# Side-chain replacements in a minibinder against an LRAT domain-containing protein

The target is an LRAT domain-containing protein from a Rhodospirillaceae bacterium.

Target sequence: MIKSVVHDMLSGDQISVWLGVYRHYGIIVDDLTVIHNSKIAGQVVRETVDDFAGGRQVTNHGKAGTLPRDQIARNAIDTIGRPYKLFEFNCEHHVSEVSGRYPCSPQLRIVVFLAAASLLFSHAKA

Starting binder: SPEDPENMTPAELREYYEELRAEYAEGFAEHVRDLEAQGQTVLPEDRATFEANIAIFDLAIAMQ

A model of the two together, with the target as the first chain:
């Protein structure tokens, strides 16, 4: 547990973990659970903060946007089961949308480049 | 789209990769600062991954 103890995680907070290549985001709906668009699950899921974190340090960014906290949480809950789409609906599009912002993914170009280049350059380095 | 790498000149590709590299480096720098603010340090494996990816950007830039 990083600086965000259980009582510091409020409904509608945006949290994240650094996954080595990029930062993965989710929305807190209560002090122990998060809703996030999981590439592994292929869809928006609800799971514990511990399972979201996977042993990594969690960052709490505070309230996800300007909507009321209960509206952000309701928006997130309403997306459960929506399919993951790297280019159209990844974890960044998800948190942007449910918080009342325009859906966007600032990290998308970087993630795509590194994935493609790593395949090509790993053979050249070997 | 105007951002499609396959339609860029070598000079445009160099600038594009430099921009992506800078954004990636800033994202990692924010990660390090956030951990330090919490009394933590970056995992050695995450720093190694970052350095390897920076080298990939540097190679791509050099190839233009």
């Amino acid at each position: 547990m990083i600086k965000s103890v259980v009582h510091d995680m409020l409904s509608g907070d945006q949290i994240s973990v650094w996954l080595g290549v990029y930062r993965h985001y989710g929305i807190i709906v209560d002090d122990l659970t998060v809703i996030h668009n999981s590439k592994i699950a292929g869809q928006v899921v609800r799971e514990t903060v511990d399972d979201f974190a996977g042993g990594r340090q969690v960052t709490n960014h505070g309230k996800a946007g300007t909507l009321p906290r209960d509206q952000i949480a309701r928006n997130a809950i309403d997306t459960i089961g929506r399919p993951y789409k790297l280019f159209e609906f990844n974890c960044e599009h998800h948190v942007s949308e449910v918080s009342g912002r325009y859906p966007c993914s600032p990290q998308l170009r970087i993630v795509v480049f590194l994935a493609a280049a790593s395949l090509l350059f790993s053979h050249a380095k070997a | 789209s105007p951002e499609d790498p396959e339609n860029m000149t070598p000079a445009e590709l160099r600038e594009y990769y430099e921009e992506l590299r800078a954004e990636y480096a800033e994202g990692f720098a924010e990660h390090v600062r956030d951990l330090e603010a919490q009394g933590q340090t970056v995992l050695p494996e995450d720093r190694a991954t970052f350095e390897a990816n920076i080298a990939i950007f540097d190679l791509a830039i050099a190839m233009q």

Every structure here is modelled, and each effect on binding is a prediction from a computed interface score, not a laboratory measurement.

## 1. E23Q/N53Q

The E23Q/N53Q mutant is inferior to the starting design by the score. Glu23, in the binder's first helix, forms a salt bridge with target Arg109, whereas neutral Gln23 only grazes target Pro106 and Ile110. In the second helix, Gln53 lies against target Leu114 as Asn53 does. The lost charge pair and the longer side chain at 53 arrive together, so neither can be singled out.

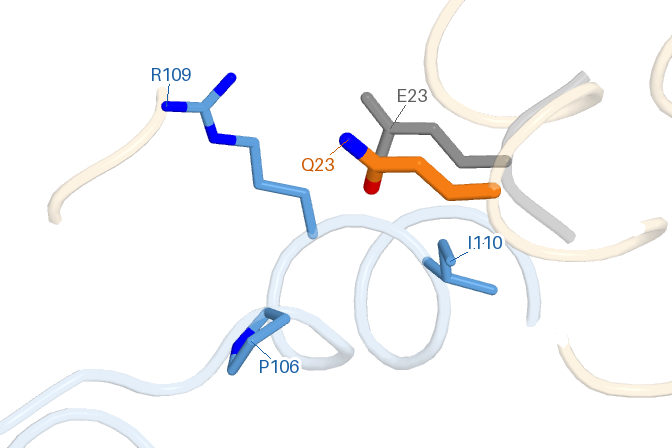
E23Q near target Pro106, Arg109 and Ile110, with the old side chain gray, the new one orange and target residues blue. Only one of the repeated predictions is pictured each time, with dashes for its possible hydrogen bonds; the discussion ignores those that don't recur across predictions.

## 2. H31E

H31E scores as far inferior to the start. Binder His31, in the first helix, rests on target Trp18 and hydrogen-bonds to target Arg23. Glutamate might seem a natural partner for that arginine, but the mutant cannot be placed reliably on the target. A ring probably suits the tryptophan better than a carboxylate does.

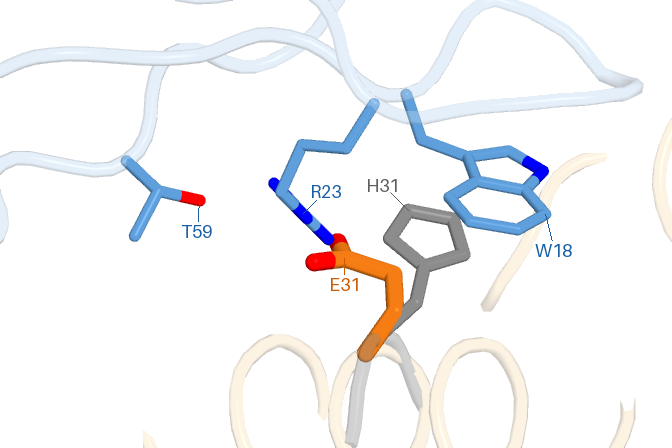
H31E overlaid on the earlier design's pose, with target Trp18, Arg23 and Thr59.

## 3. D34E/A60E

By the score, D34E/A60E is inferior. Lengthening Asp34 in the binder's first helix keeps its contact with target Thr59 but removes the hydrogen bond. Glu60, in the second helix, still touches target Phe113, bringing charge to a greasy surface. Either could be the cost.

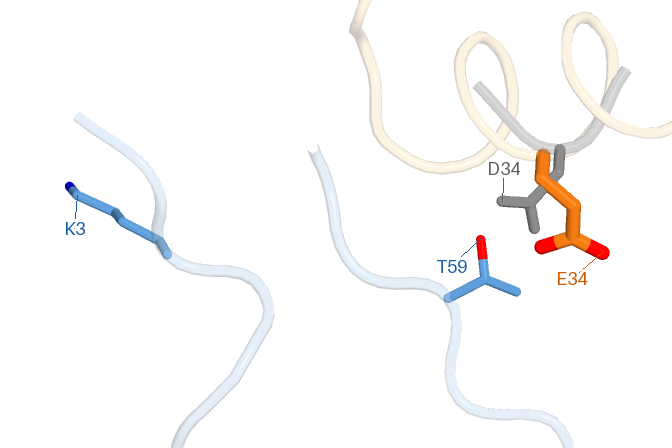
D34E beside target Lys3 and Thr59.

## 4. A60M

A60M leaves the score essentially unchanged. Binder Ala60 touches target Phe113, and methionine reaches target Phe121 as well. There seems to be room for a longer nonpolar side chain, but no reward for it.

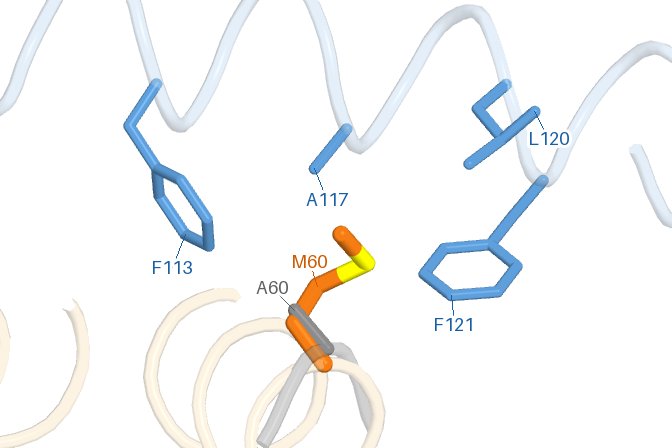
A60M with target Phe113, Ala117, Leu120 and Phe121.

## 5. I56F/M63F

The I56F/M63F mutant is about level with the start. Both positions lie in the binder's second helix. Phe56 keeps isoleucine's contacts with target Phe113 and Phe121 and adds Ala117 and Ser118, while position 63 has no lasting contact either way. Elsewhere, binder His31 loses its hydrogen bond to target Arg23 and binder Gln40 leaves target Gln57, which may offset the wider packing.

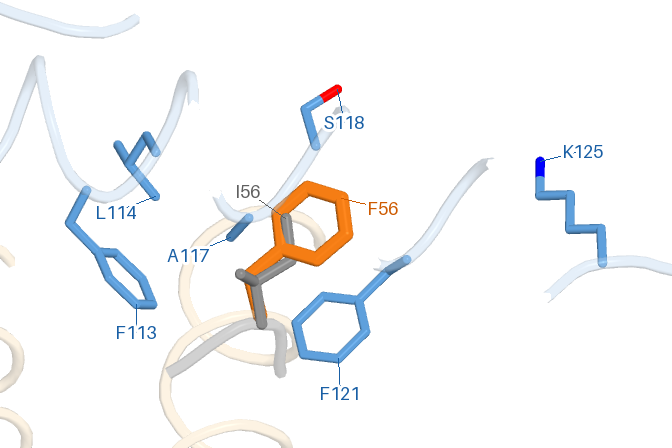
I56F with target Phe113, Leu114, Ala117, Ser118, Phe121 and Lys125.

## 6. Y24E/L59R

Y24E/L59R is far inferior by the score. Tyr24, in the binder's first helix, spans target Trp18, Ile110 and Leu114, and Leu59, in the second, meets target Phe121. The mutant has no dependable binding mode. Both replacements put charge against hydrophobic residues, a likely cause, though their shares are unknown.

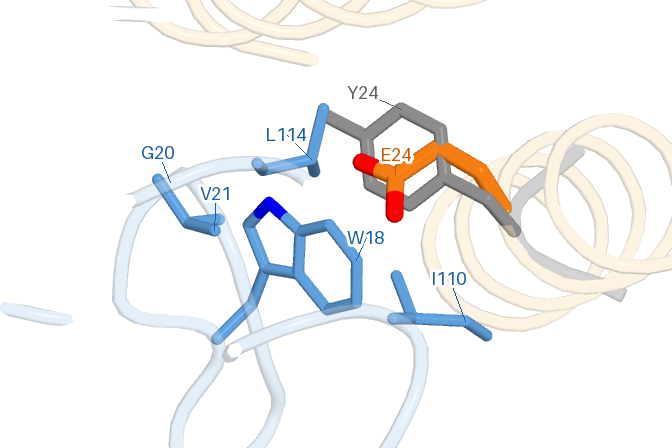
Y24E overlaid on the earlier design's pose, with target Trp18, Gly20, Val21, Ile110 and Leu114.

## 7. E23D

With E23D, the score hardly moves. The shorter acid gives up the salt bridge to target Arg109 and merely brushes target Ile110. That bridge therefore looks dispensable, and the decline in mutant 1 may instead reflect the loss of negative charge or the replacement at binder position 53.

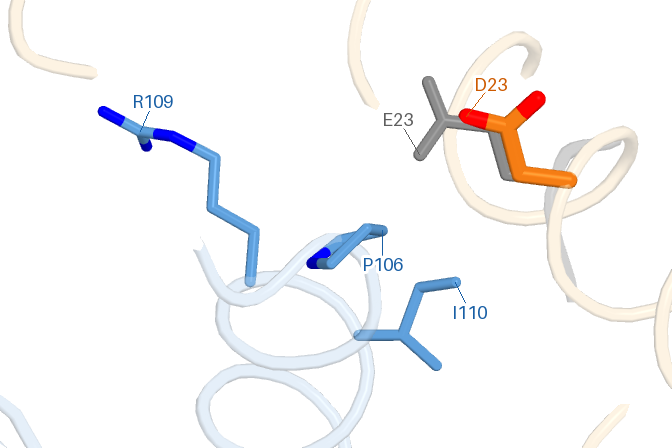
E23D near target Pro106, Arg109 and Ile110.

## 8. Q40N

Q40N scores on a par with the start. In the loop between the binder's helices, Gln40 leans on target Gln57, and the shorter asparagine hydrogen-bonds to it instead. One modest contact apparently substitutes for another.

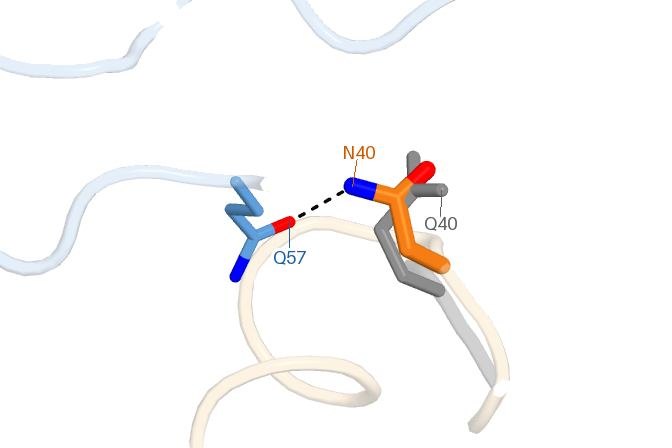
Q40N beside target Gln57.

## 9. D46K

The score rates D46K far inferior. Asp46, in the binder's second helix, sits against target Trp18 and forms a salt bridge with target Arg56. With lysine, the complex is no longer predicted with confidence. Placing a long, positive side chain near the arginine is a plausible reason.

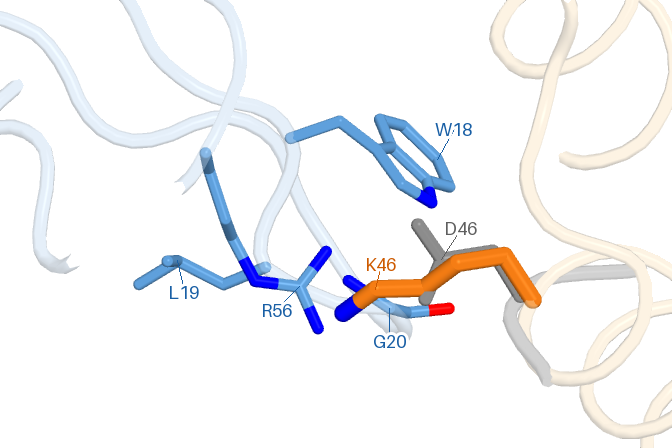
D46K overlaid on the earlier design's pose, with target Trp18, Leu19, Gly20 and Arg56.

## 10. D46T

D46T is also far inferior by the score, again without a reliable placement. Threonine is small and neutral, so repulsion from target Arg56 cannot explain both mutants. The binder more likely needs aspartate's charge or shape here. The starting design remains the best so far.

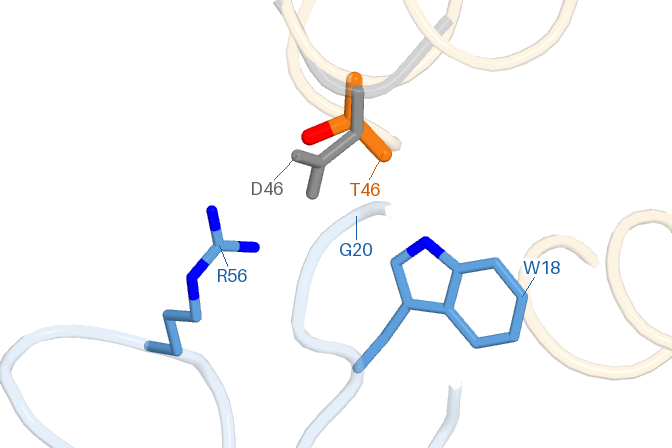
D46T overlaid on the earlier design's pose, with target Trp18, Gly20 and Arg56.

## 11. V42P/L43F

V42P/L43F is superior by the score and becomes the best design so far. The binder's original loop residues contribute little, with Val42 making no persistent contact and Leu43 just reaching target Arg56. Now Pro42 grazes target Gln57, while Phe43 lies against it and hydrogen-bonds to it through the backbone. Proline may hold the loop in a shape that presents the ring.

The first helix adjusts too. Binder Tyr24 trades target Leu114 for Val21 and a hydrogen bond to the Gly20 backbone. Target Arg23 gains a salt bridge with binder Asp34 and loses its bond to binder His31. Both replacements are carried forward.

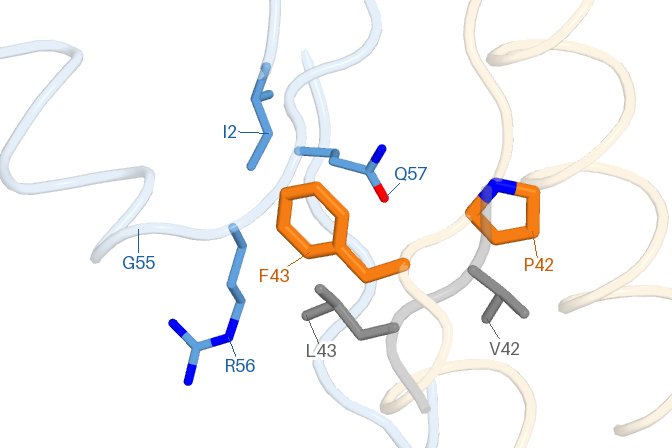
V42P/L43F with target Ile2, Gly55, Arg56 and Gln57.

## 12. F43V

F43V scores as inferior to the best design so far, V42P/L43F. Valine loses both of the phenylalanine's interactions with target Gln57. Binder Tyr24 and Gln38 also lose hydrogen bonds to the target backbone, at Gly20 and Val58 respectively. Since Pro42 is still present, the ring appears to matter in its own right.

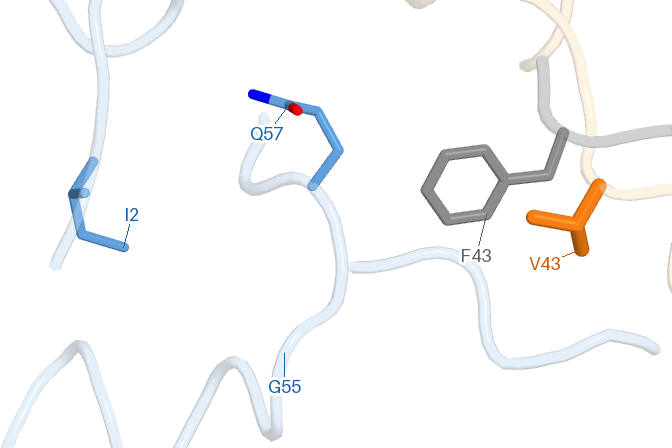
F43V with target Ile2, Gly55 and Gln57.

## 13. L35E

By the score, L35E is inferior. Leu35, late in the binder's first helix, covers target Gln57 and Thr59, but glutamate keeps only Gln57. Hydrogen bonds from binder Gln38 to target Asn60 and from binder Thr41 to target Gln57 disappear. Leucine's nonpolar bulk probably helps seat this end of the binder on the target's strand.

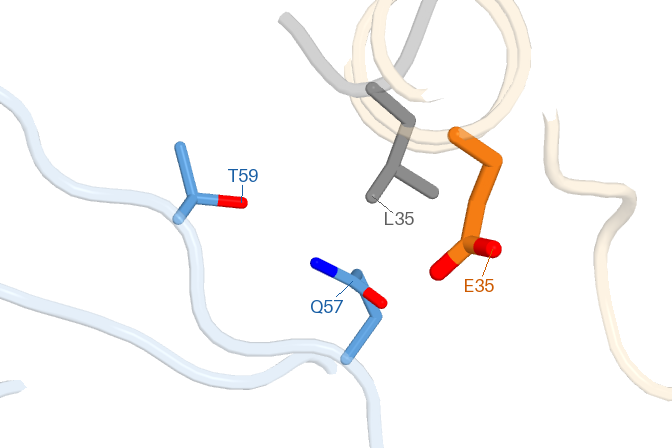
L35E beside target Gln57 and Thr59.

## 14. L20D/Q40F

The L20D/Q40F mutant is far inferior by the score and yields no trustworthy model of the complex. Leu20, in the binder's first helix, nestles against target Arg109 and Phe113, while Gln40 in the loop only skims target Ser4, Gln57 and Val58. Swapping a well-packed leucine for a short acid is the likelier culprit, though Phe40 may contribute.

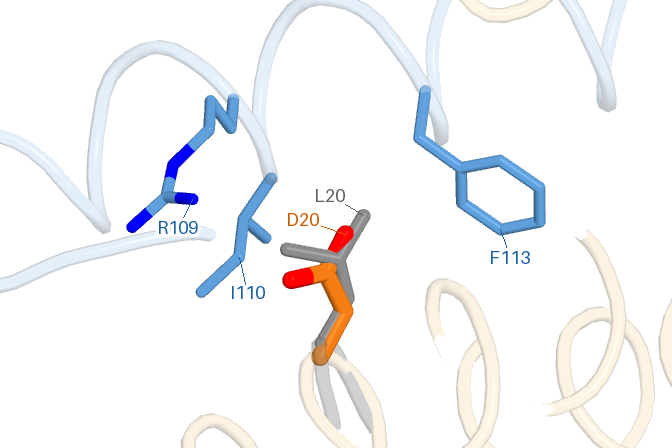
L20D overlaid on the earlier design's pose, with target Arg109, Ile110 and Phe113.

## 15. P42A

P42A comes out inferior by the score. Alanine gives up only a glancing contact with target Gln57, yet the effects spread: binder Tyr24 loses target Gly20 and Val21, and binder Leu35 loses target Thr59. A regained salt bridge between binder Asp46 and target Arg56 does not compensate. This fits proline working mainly through loop shape.

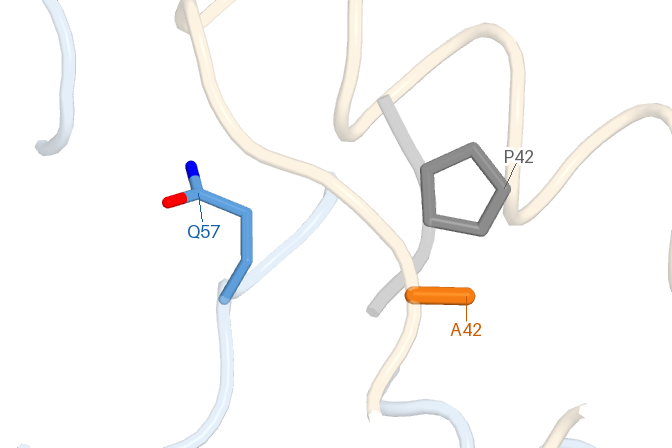
P42A beside target Gln57.

## 16. L35Q/L59Y

The score finds L35Q/L59Y inferior. Binder Gln35 scarcely reaches target Gln57 and no longer covers Thr59, and binder Gln38 loses its contacts with target Val5 and Val58. Binder Tyr59 meets target Phe121 just as leucine does. The resemblance to L35E points toward position 35, without clearing the tyrosine.

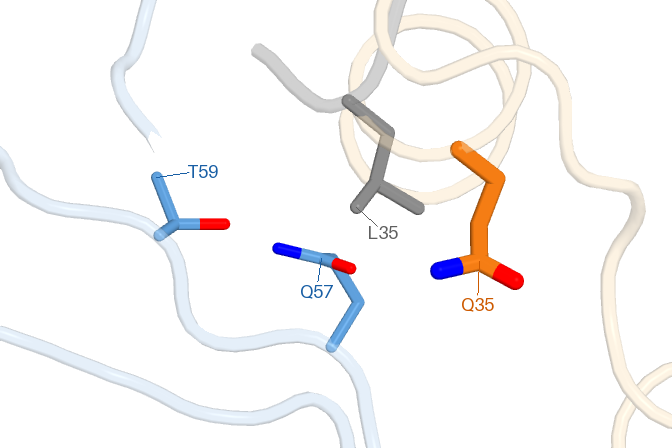
L35Q beside target Gln57 and Thr59.

## 17. L20F/E30M

L20F/E30M is far inferior by the score. Binder Phe20 retains leucine's contacts with target Arg109 and Phe113, but binder Ile56 and Ala60 come away from Phe113, perhaps displaced by the larger ring. Meanwhile, Met30 in the first helix cannot keep glutamate's salt bridge to target Arg23. The two effects cannot be separated.

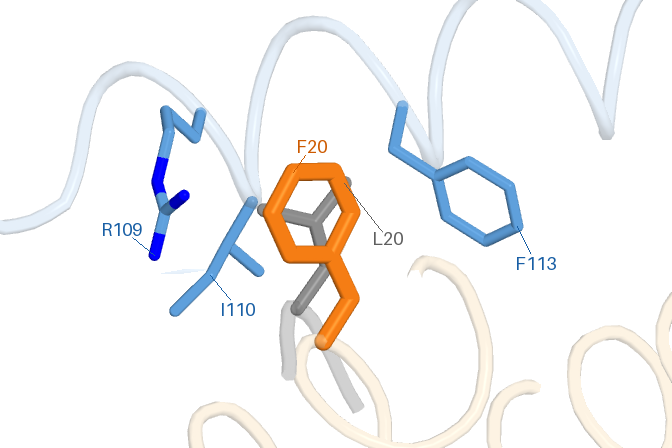
L20F with target Arg109, Ile110 and Phe113.

## 18. G27N

G27N is superior to the best design so far by the score and is kept. Gly27, in the binder's first helix, has no side chain and hardly reaches target Trp18. Asparagine lies against the indole, probably filling a gap, and binder Tyr24 recovers its contact with target Leu114.

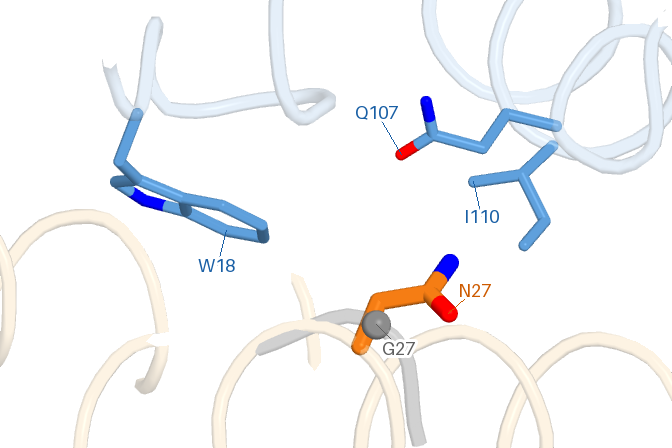
G27N with target Trp18, Gln107 and Ile110.

## The final design

The best design overall carries G27N/V42P/L43F. It is far superior to the start by the score, and its interface is predicted with confidence.

Final binder: SPEDPENMTPAELREYYEELRAEYAENFAEHVRDLEAQGQTPFPEDRATFEANIAIFDLAIAMQ

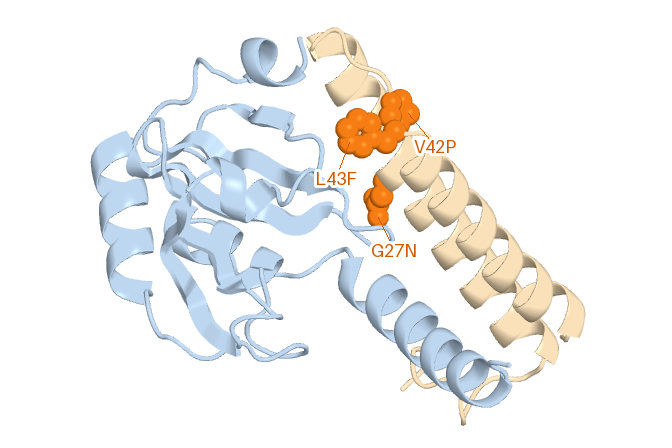
The final complex, with the target pale blue, the binder pale orange and side chains that differ from the start as orange spheres.

## What this target wants

Along the target's helical face of Ile110, Phe113, Leu114 and Phe121, the predictions favor hydrophobic cover from binder Leu20, Tyr24, Ile56, Phe57 and Ala60. Extra bulk at 56 or 60 brings no evident gain. Mutants with charge at 20, 24, 59 or 60 score lower, as does the one with Phe20, although each carries two replacements.

Around target Trp18, they favor the binder's rings at 24, 28 and 31, asparagine over glycine at 27, and aspartate at 46. Glutamate at 31 and lysine or threonine at 46 are best avoided. Acids at binder positions 19, 23 and 34 pair with target Arg109 and Arg23, though the bridge from 23 appears optional.

At the target's strand from Gln57 to Asn60, the predictions favor leucine over a polar residue at binder position 35, with Gln38 and the Thr41 backbone supplying hydrogen bonds. The loop does best with proline at 42 and phenylalanine at 43, and replacing either with a small aliphatic residue weakens predicted binding.